# Mutational analysis of a nanobody–transposase interface

The target is a Tc1-like transposase DDE domain-containing protein from Actinomycetes.

Target sequence: MNTRAWIVFLDESGVSLLPQIRRTYAPRGRTPLLRHRLNWKRASMAGALGYHSTDPERGARLCFHLKPGSYDTTALIKVLEQMKTFYRGEQVVLVWDGLSAHWSRAMRAWVAEQDWLTLERLPAYAPELNPVELLWSSLKKRELANLAGDHLADVADATEQGIHRINHNPQLPWSFLAHTGLTIHPAHPPNLRKDQ

Starting nanobody, numbered sequentially along the chain: QVQLQESGGGLVQPGGSLRLSCAASGFDNGIFSSYWVRQAPEKGLEWVSTIGSSGKTIYYKESVKGRFTVSRDNAKNTLYLQMNSLKPEDAAQYYCATSEFVIIGIELLYRGQGTQVTVSS

The two are predicted to dock like this:
Amino acid sequence: MNTRAWIVFLDESGVSLLPQIRRTYAPRGRTPLLRHRLNWKRASMAGALGYHSTDPERGARLCFHLKPGSYDTTALIKVLEQMKTFYRGEQVVLVWDGLSAHWSRAMRAWVAEQDWLTLERLPAYAPELNPVELLWSSLKKRELANLAGDHLADVADATEQGIHRINHNPQLPWSFLAHTGLTIHPAHPPNLRKDQ
Amino acid sequence: QVQLQESGGGLVQPGGSLRLSCAASGFDNGIFSSYWVRQAPEKGLEWVSTIGSSGKTIYYKESVKGRFTVSRDNAKNTLYLQMNSLKPEDAAQYYCATSEFVIIGIELLYRGQGTQVTVSS
Repeated sequence: MNTRAWIVFLDESGVSLLPQIRRTYAPRGRTPLLRHRLNWKRASMAGALGYHSTDPERGARLCFHLKPGSYDTTALIKVLEQMKTFYRGEQVVLVWDGLSAHWSRAMRAWVAEQDWLTLERLPAYAPELNPVELLWSSLKKRELANLAGDHLADVADATEQGIHRINHNPQLPWSFLAHTGLTIHPAHPPNLRKDQ
Repeated sequence: QVQLQESGGGLVQPGGSLRLSCAASGFDNGIFSSYWVRQAPEKGLEWVSTIGSSGKTIYYKESVKGRFTVSRDNAKNTLYLQMNSLKPEDAAQYYCATSEFVIIGIELLYRGQGTQVTVSS
């Protein structure tokens, strides 16, 4: 019975780096370049919110990763390797959805060799049970709402502002969890049934 | 491999100035977010300042605000901390720290071996 694990929720979200310049009456009719710029200027975020199963006095934790393009299994394993360092000496139950990159053969093989990490799946029909969705909503409504930049560094700066805000409001990660209706029980993964 | 080398520390009198430098290498796409942290004897790591990847987002610990200035030169992958009006309580081992992504938890960032700042009369 492992009653001292961290329950860590992880999710990914896309960020468009490009406001459109393709107005219907463009001065020079430059329509074809918009698709190329969108493909080139897309980034993805990965966020992990951790809550200790038996000791809330340890505080919630946030790990946040940003990369150009999207995540595949290889990129997610690199994130988890950094998370291993972030949670060194700890046991982690990682809760994420059923996305194929999360449960691929390569991911399962890598996780099988990790003595600190256990995977749990969110139900397919209840994405709102992931408190990281509330983190995305908070960032997109505030720091990312006014983002005019078209580079990864602009997104990184905006998210650093959001992380700074969360550091000065350490109740925010707990409010994200509270909005899901989940409760964390010491010997078990979070209760994922909403109609109980 | 990510490598960070701090320099510029030394002994100064109260009210003096020092400029710390941090040379960074081994990043695929450069430095995303960078920090100055410090550790006094028998104390934990203490956050001093943050500078974002573009150099536009800057935060300071309240006790150093107005006295310290962080900057970066992305062409040289170098981070700077200009420290003015130094006080005895600023004496510490100073580290630059960075991450390829934004995280909470300064103890988990890549950092170098540090440079010592000593303030005494």

Structures and outcomes alike are computed, with each effect drawn from a comparison of predicted interfaces rather than from measurement.

## 1. T50V and Y59F

The starting design is the first template. Two CDR2 mutations remove hydroxyl groups from T50, which lies against target E160, and Y59, which lies against target H164. T50V with Y59F leaves the binder's predicted hold on the target looser. The mutant cannot be placed reliably, so no contacts explain the loss, although this polar surface may prefer polar partners. The template is retained.

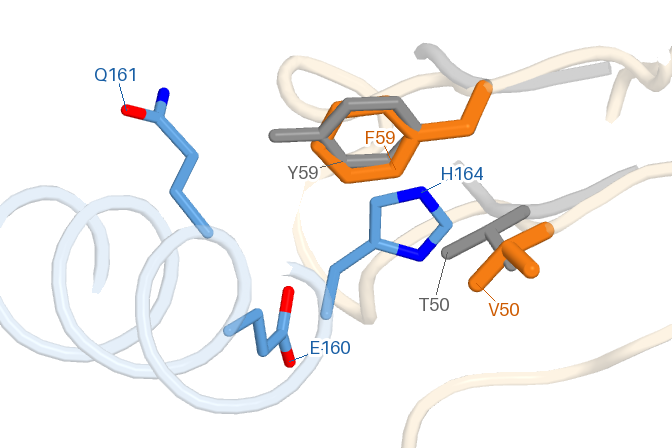
T50V and Y59F near target E160, Q161 and H164, with old side chains gray, new ones orange and target residues blue. The close-ups each come from a single predicted structure, whose polar contacts are dashed; the discussion ignores those that don't recur across predictions.

## 2. G52S, S53A and V102W

In CDR2, G52 grazes target D157, while S53 meets target A153 and hydrogen-bonds to D157 through its backbone. In CDR3, V102 rests on target E160. Combining G52S, S53A and V102W is likely to be highly beneficial for binding.

The CDR2 contacts persist, but the binder shifts. W102 forms a backbone hydrogen bond with target strand residue F64 and covers E160, I163 and H164. Binder F101 gains target V79, and binder I103 gains C63 and F86, although binder I104 loses I163. Strand pairing and wider burial plausibly explain the gain, but no mutation is isolated. All three enter the template.

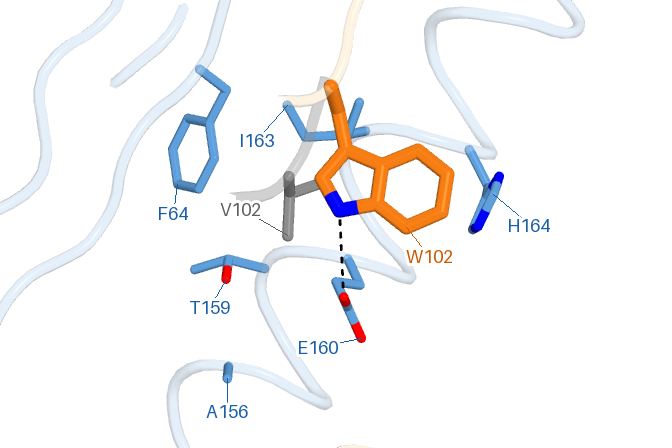
V102W among target F64, E160, I163 and H164.

## 3. S54K and I103L

S54 in CDR2 touches target A153 and hydrogen-bonds to D157 through both backbone and side chain; I103 in CDR3 contacts target C63 and F86. Once S54K and I103L are introduced, the modelled interaction weakens sharply. No dependable binding arrangement emerges. Lysine may be too long to replace serine's short hydrogen bond, despite its complementary charge, or leucine may fit poorly. Neither is kept.

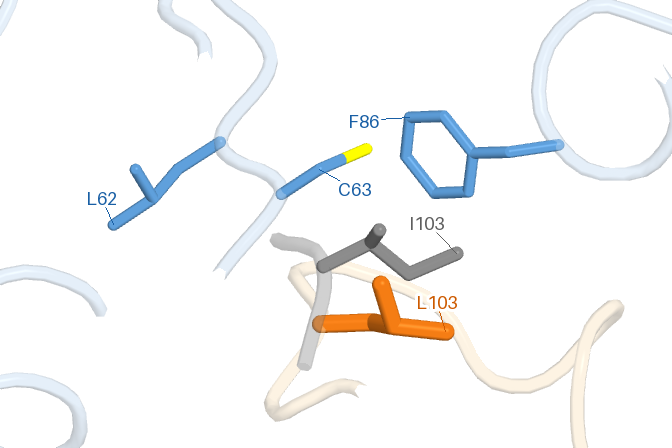
I103L beside target L62, C63 and F86.

## 4. D28K and L108V

D28 in CDR1 forms a salt bridge with target K78, and L108 in CDR3 leans on Q82 of the same target helix. Owing to D28K and L108V, the predicted complex weakens. K28 finds no lasting partner, and the shorter V108 scarcely reaches Q82. Lost charge pairing and reduced packing could both contribute, and the template stands.

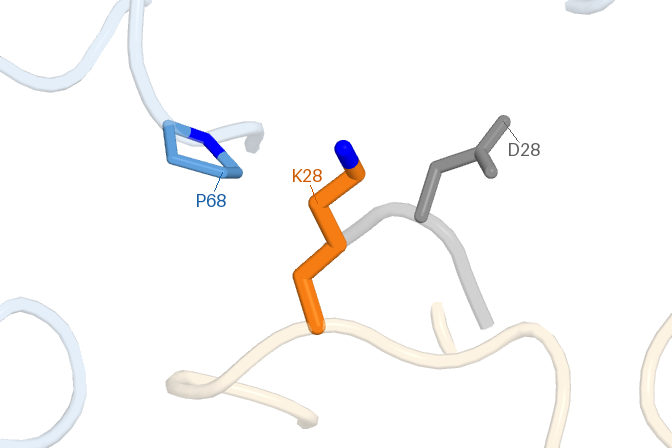
D28K near target P68, with the old binder superimposed on the new pose.

## 5. E100G and W102L

Within CDR3, E100 only brushes target F64, H65 and Q82, whereas W102 bonds to the F64 backbone and covers target E160, I163 and H164. E100G with W102L leaves the computed hold tighter than the template's.

L102 preserves the backbone bond and nestles against F64, E160 and I163, giving up H164. In CDR1, G30 gains a backbone hydrogen bond with target L66, while N29 loses target P68. Leucine appears sufficient for this hydrophobic site, and removing a little-used glutamate may help the loops settle. This mutant becomes the template.

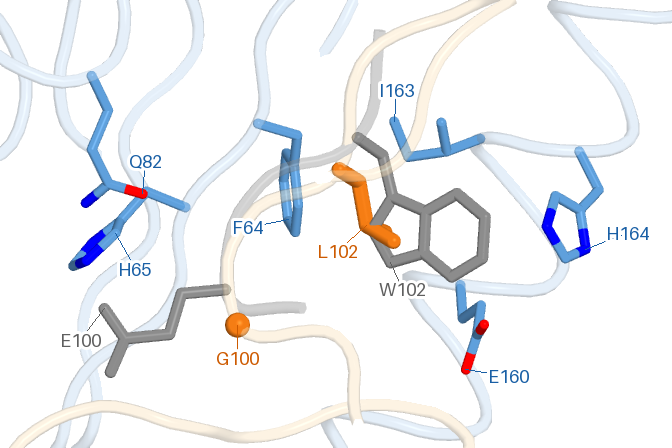
W102L and E100G with target F64, H65, Q82, E160, I163 and H164.

## 6. G100L and L102H

Binder G100 lies just within reach of target H65, and binder L102 sits against target F64, E160 and I163. Relative to the template, G100L with L102H is likely to be very detrimental to binding. L100 remains marginal. H102 keeps the backbone bond and adds a hydrogen bond to E160, but no longer packs against F64, suggesting that a polar contact is poor compensation for hydrophobic fit here. Both mutations are dropped.

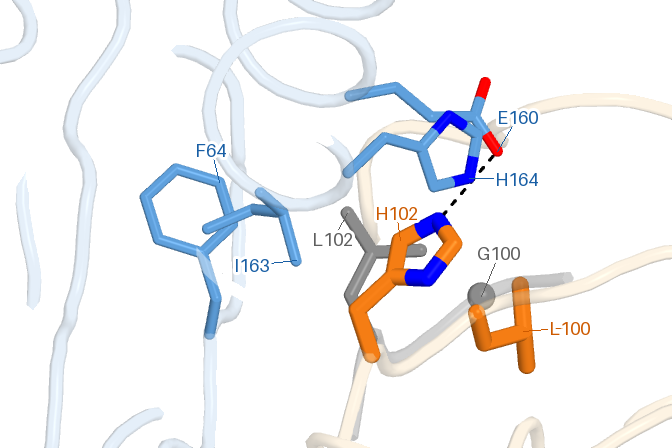
L102H and G100L with target F64, E160, I163 and H164.

## 7. N29D and F32L

In CDR1, N29 contacts target H65 and K67, while F32 bridges the target strand (F64, L66) and helix (A156, E160). Once N29D and F32L are introduced, the predicted interaction weakens greatly. D29 adds a hydrogen bond to H65, but L32 retains only the helix contacts, and binder G30 loses its bond with L66. Leucine is probably too small to bridge the two elements, although N29D may share responsibility. The template is unchanged.

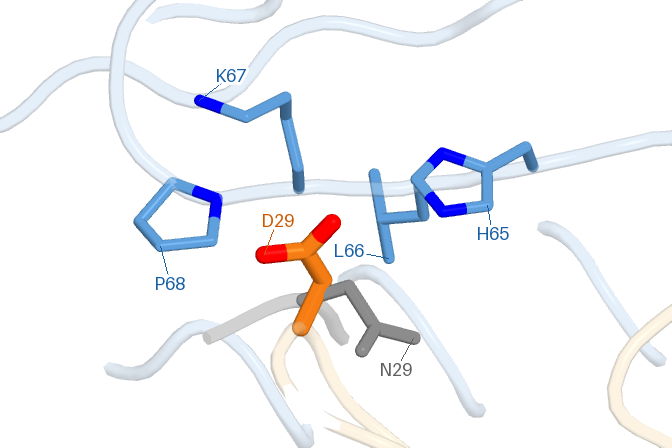
N29D alongside target H65, L66, K67 and P68.

## 8. T57Y and G100L

T57 in CDR2 has no consistent partner in this template, and G100 in CDR3 skims target H65. With T57Y and G100L, the modelled complex stays about as stable as before. Y57 reaches target D157, while L100 adds no contact. Unless the two effects cancel, leucine is tolerated at position 100, which points to L102H as the main liability in mutant 6. Neither mutation is carried forward from this mutant.

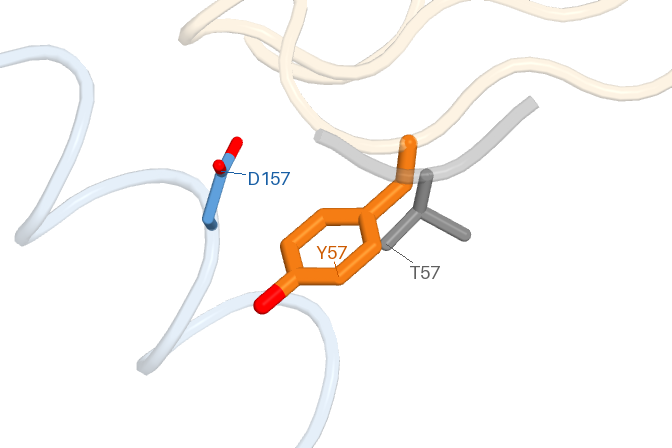
T57Y beside target D157.

## 9. T57Y and F101L

The unengaged T57 is now mutated together with CDR3 residue F101, which contacts target C63, F64, H65 and Q82. T57Y with F101L leaves the expected hold essentially as it was. Y57 again meets target D157, and L101 exchanges F64 for target M83. This site between strand and helix seems to accept either hydrophobic side chain. The template remains in place.

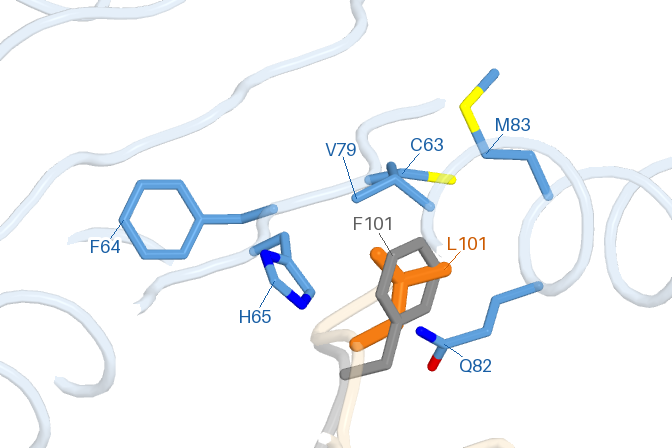
F101L among target C63, F64, H65, V79, Q82 and M83.

## 10. S33N and I104D

S33 in CDR1 hydrogen-bonds to target E160 through backbone and side chain. I104 in CDR3 pairs with the backbone of target L62 and packs against L62, I166 and N167. S33N with I104D is likely to be severely detrimental to binding. The mutant's placement is too uncertain to assign contacts. A carboxylate would probably be costly in this largely nonpolar site, and asparagine may disturb the E160 bonds. Both are discarded.

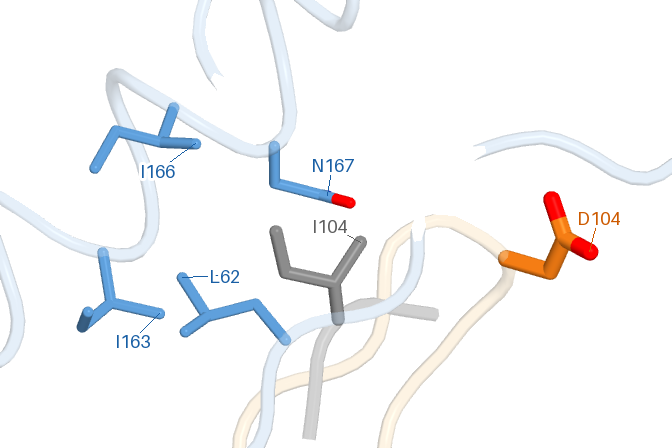
I104D near target L62, I163, I166 and N167, with the mutant superimposed on the template's pose.

## 11. F32Y and E107H

Binder F32 fits among target F64, L66, A156 and E160, while E107 in CDR3 sits near the like charge of E160. Once F32Y and E107H are introduced, the computed interaction weakens markedly. H107 removes that repulsion but only grazes target H164. Y32 hydrogen-bonds to the L66 backbone, yet the ring's packing and the bond from binder G30 to L66 disappear. The added hydroxyl may force the ring out of its seat. The template is kept.

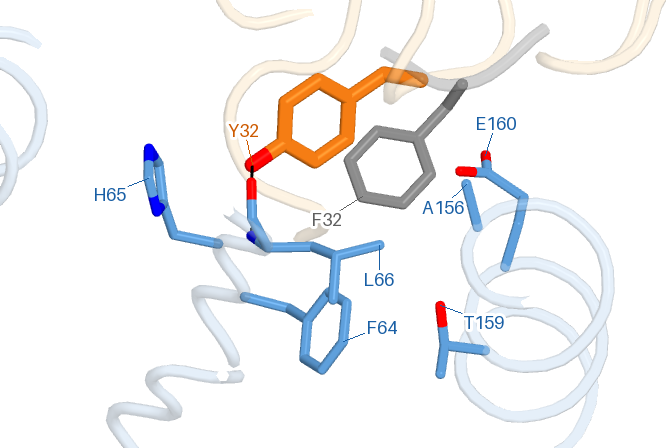
F32Y among target F64, L66, A156 and E160.

## 12. G30I and I31L

In CDR1, G30 offers only its backbone bond to target L66, and I31 lightly touches target A156. Owing to G30I and I31L, the predicted complex strengthens. I30 keeps the bond and adds packing against target L66, K67, P68 and L152, whereas L31 stays peripheral. Covering this mostly hydrophobic patch is the likeliest explanation, though the mutations are not tested separately. Both join the template.

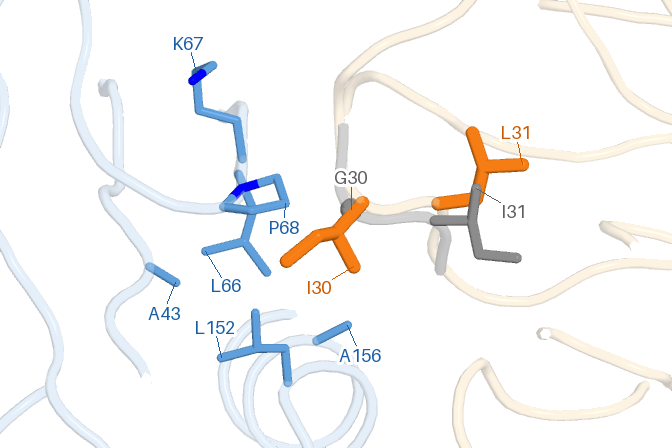
G30I and I31L with target L66, K67, P68, L152 and A156.

## 13. F32L and I106R

Binder F32 still spans target F64, L66, A156 and E160, and I106 in CDR3 rests on target F86. F32L with I106R leaves the modelled hold looser. L32 retains only A156, while R106 gives up F86 and approaches the positive charge of target R61. Lost packing and repulsion may both matter, and neither mutation is adopted.

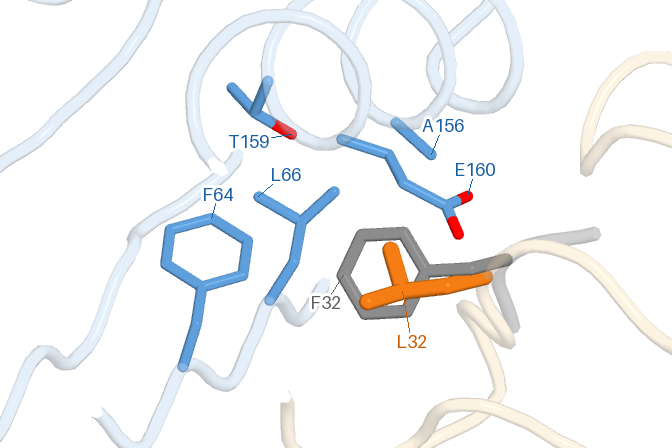
F32L among target F64, L66, A156 and E160.

## 14. T57Y and I103T

Binder T57 still lacks a steady partner, and I103 in CDR3 touches target F86. Relative to the template, T57Y with I103T is likely beneficial for binding.

Y57 lies on target D157, and T103 maintains the F86 contact. Binder I30 trades target K67 and P68 for A153, and binder I106 gains target R61. Because T57Y accompanies no net gain in mutants 8 and 9, the benefit may arise from threonine or from the combination in this newer template; the contacts do not settle which. Both mutations are carried forward.

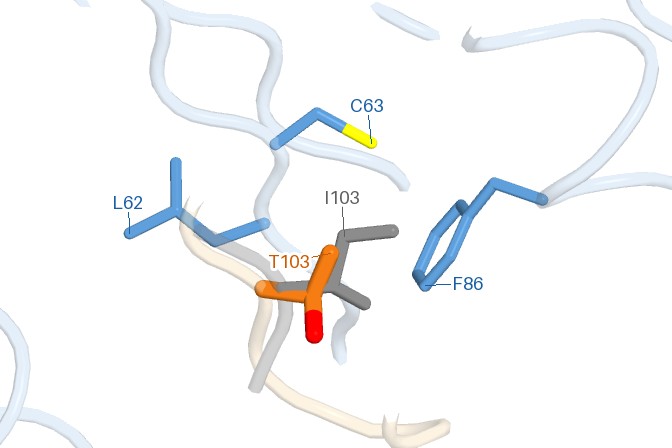
I103T beside target L62, C63 and F86.

## 15. S33N, L102H and Y110N

Binder S33 hydrogen-bonds to target E160. In CDR3, L102 packs against target F64, E160 and I163, and Y110 hydrogen-bonds to target Q82. Once S33N, L102H and Y110N are introduced, the interaction is predicted to weaken substantially. N33 touches E160 without bonding, N110 disengages, and H102 keeps its backbone bond but packs only against I163. These losses probably accumulate, and the template stands.

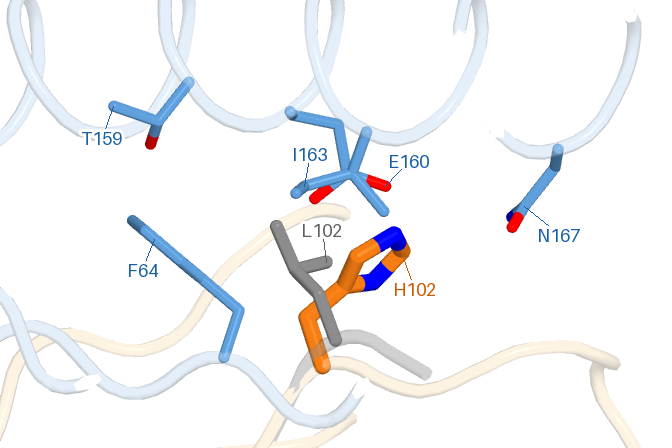
L102H among target F64, E160, I163 and N167.

## 16. F32L, F101L and T103V

Binder F32 bridges the target strand and the A156 helix. In CDR3, F101 contacts target C63 to H65, V79, Q82 and M83, and T103 meets target F86. Owing to F32L, F101L and T103V, the computed complex weakens. V103 adds target C63, but L32 keeps only A156, L101 loses V79 and M83, and binder L102 stops packing against F64. Shrinking both aromatic residues plausibly leaves the interface underfilled. None is retained.

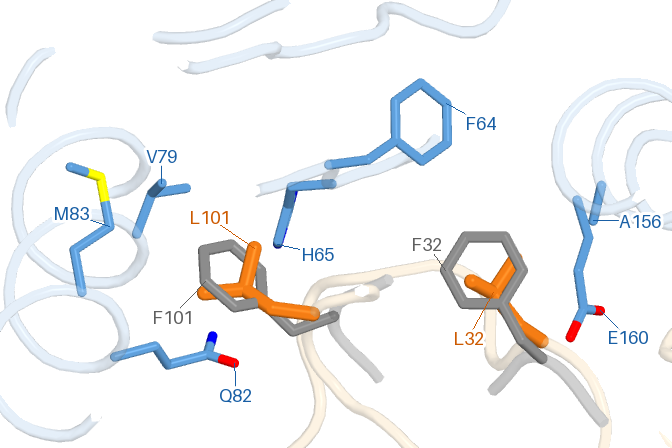
F101L and F32L with target F64, H65, V79, Q82, M83, A156 and E160.

## 17. F32L and I104Y

The bridging F32 is mutated with binder I104, which bonds to the target L62 backbone and fits among L62, I163, I166 and N167. F32L with I104Y leaves the predicted hold far looser. L32 hardly reaches target A156 and E160, while Y104 loses the backbone bond and contacts only N167. Tyrosine seems too bulky for this site, compounding the loss at position 32. The mutant is set aside.

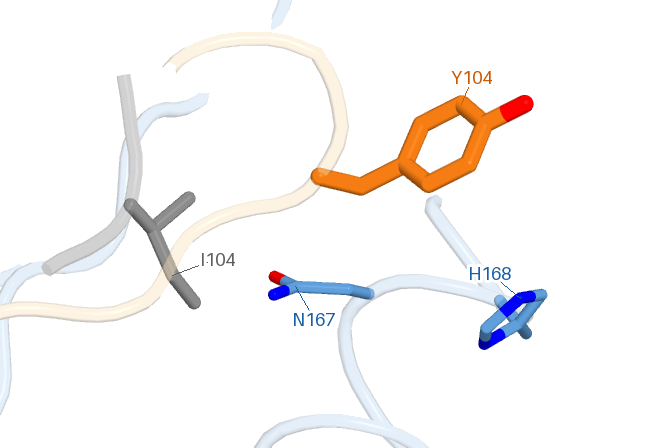
I104Y near target N167 and H168, with the old binder superimposed on the new pose.

## The final design and the target's preferences

The best design is mutant 14, which is predicted to bind far better than the start, through a confidently modelled interface. It carries G30I, I31L, G52S, S53A, T57Y, E100G, V102L and I103T.

Final sequence: QVQLQESGGGLVQPGGSLRLSCAASGFDNILFSSYWVRQAPEKGLEWVSTISASGKYIYYKESVKGRFTVSRDNAKNTLYLQMNSLKPEDAAQYYCATSGFLTIGIELLYRGQGTQVTVSS

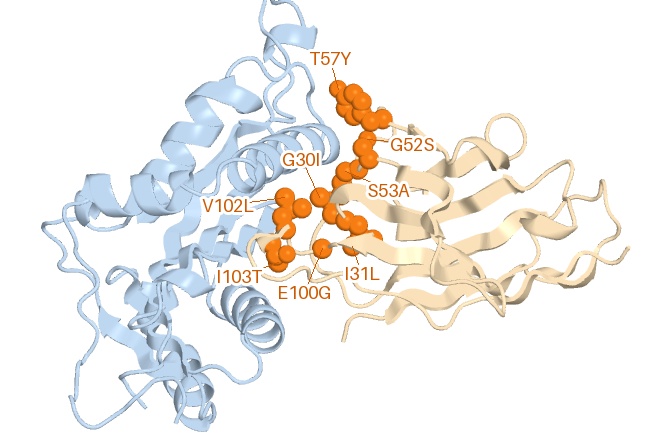
The final complex, with the target pale blue, the binder pale orange and side chains that differ from the start as orange spheres.

The predictions favor a CDR3 that pairs its backbone with target L62 and F64 and places hydrophobic side chains between that strand and the neighboring helices. Binder position 101 suits phenylalanine, with leucine tolerated in one setting, while 102 suits leucine and 104 isoleucine. Binder T103 and I106 cover target F86. In CDR1, the models favor isoleucine at 30, against target L66 and L152, and phenylalanine at 32, bridging strand and helix.

Around this core, the favored contacts are polar. Binder S33 bonds to target E160, and binder S52 and S54 to target D157, against which binder Y57 also rests. Binder K56 pairs with target D154, and binder Y110 with target Q82.

Since mutations are always tested in groups, individual liabilities remain inferences. The predictions argue against leucine or tyrosine at binder position 32, histidine at 102, aspartate or tyrosine at 104, and longer replacements for the serines at 33 and 54. They also disfavor removing the hydroxyls at 50 and 59 together, and placing positive charges near target K78 or R61.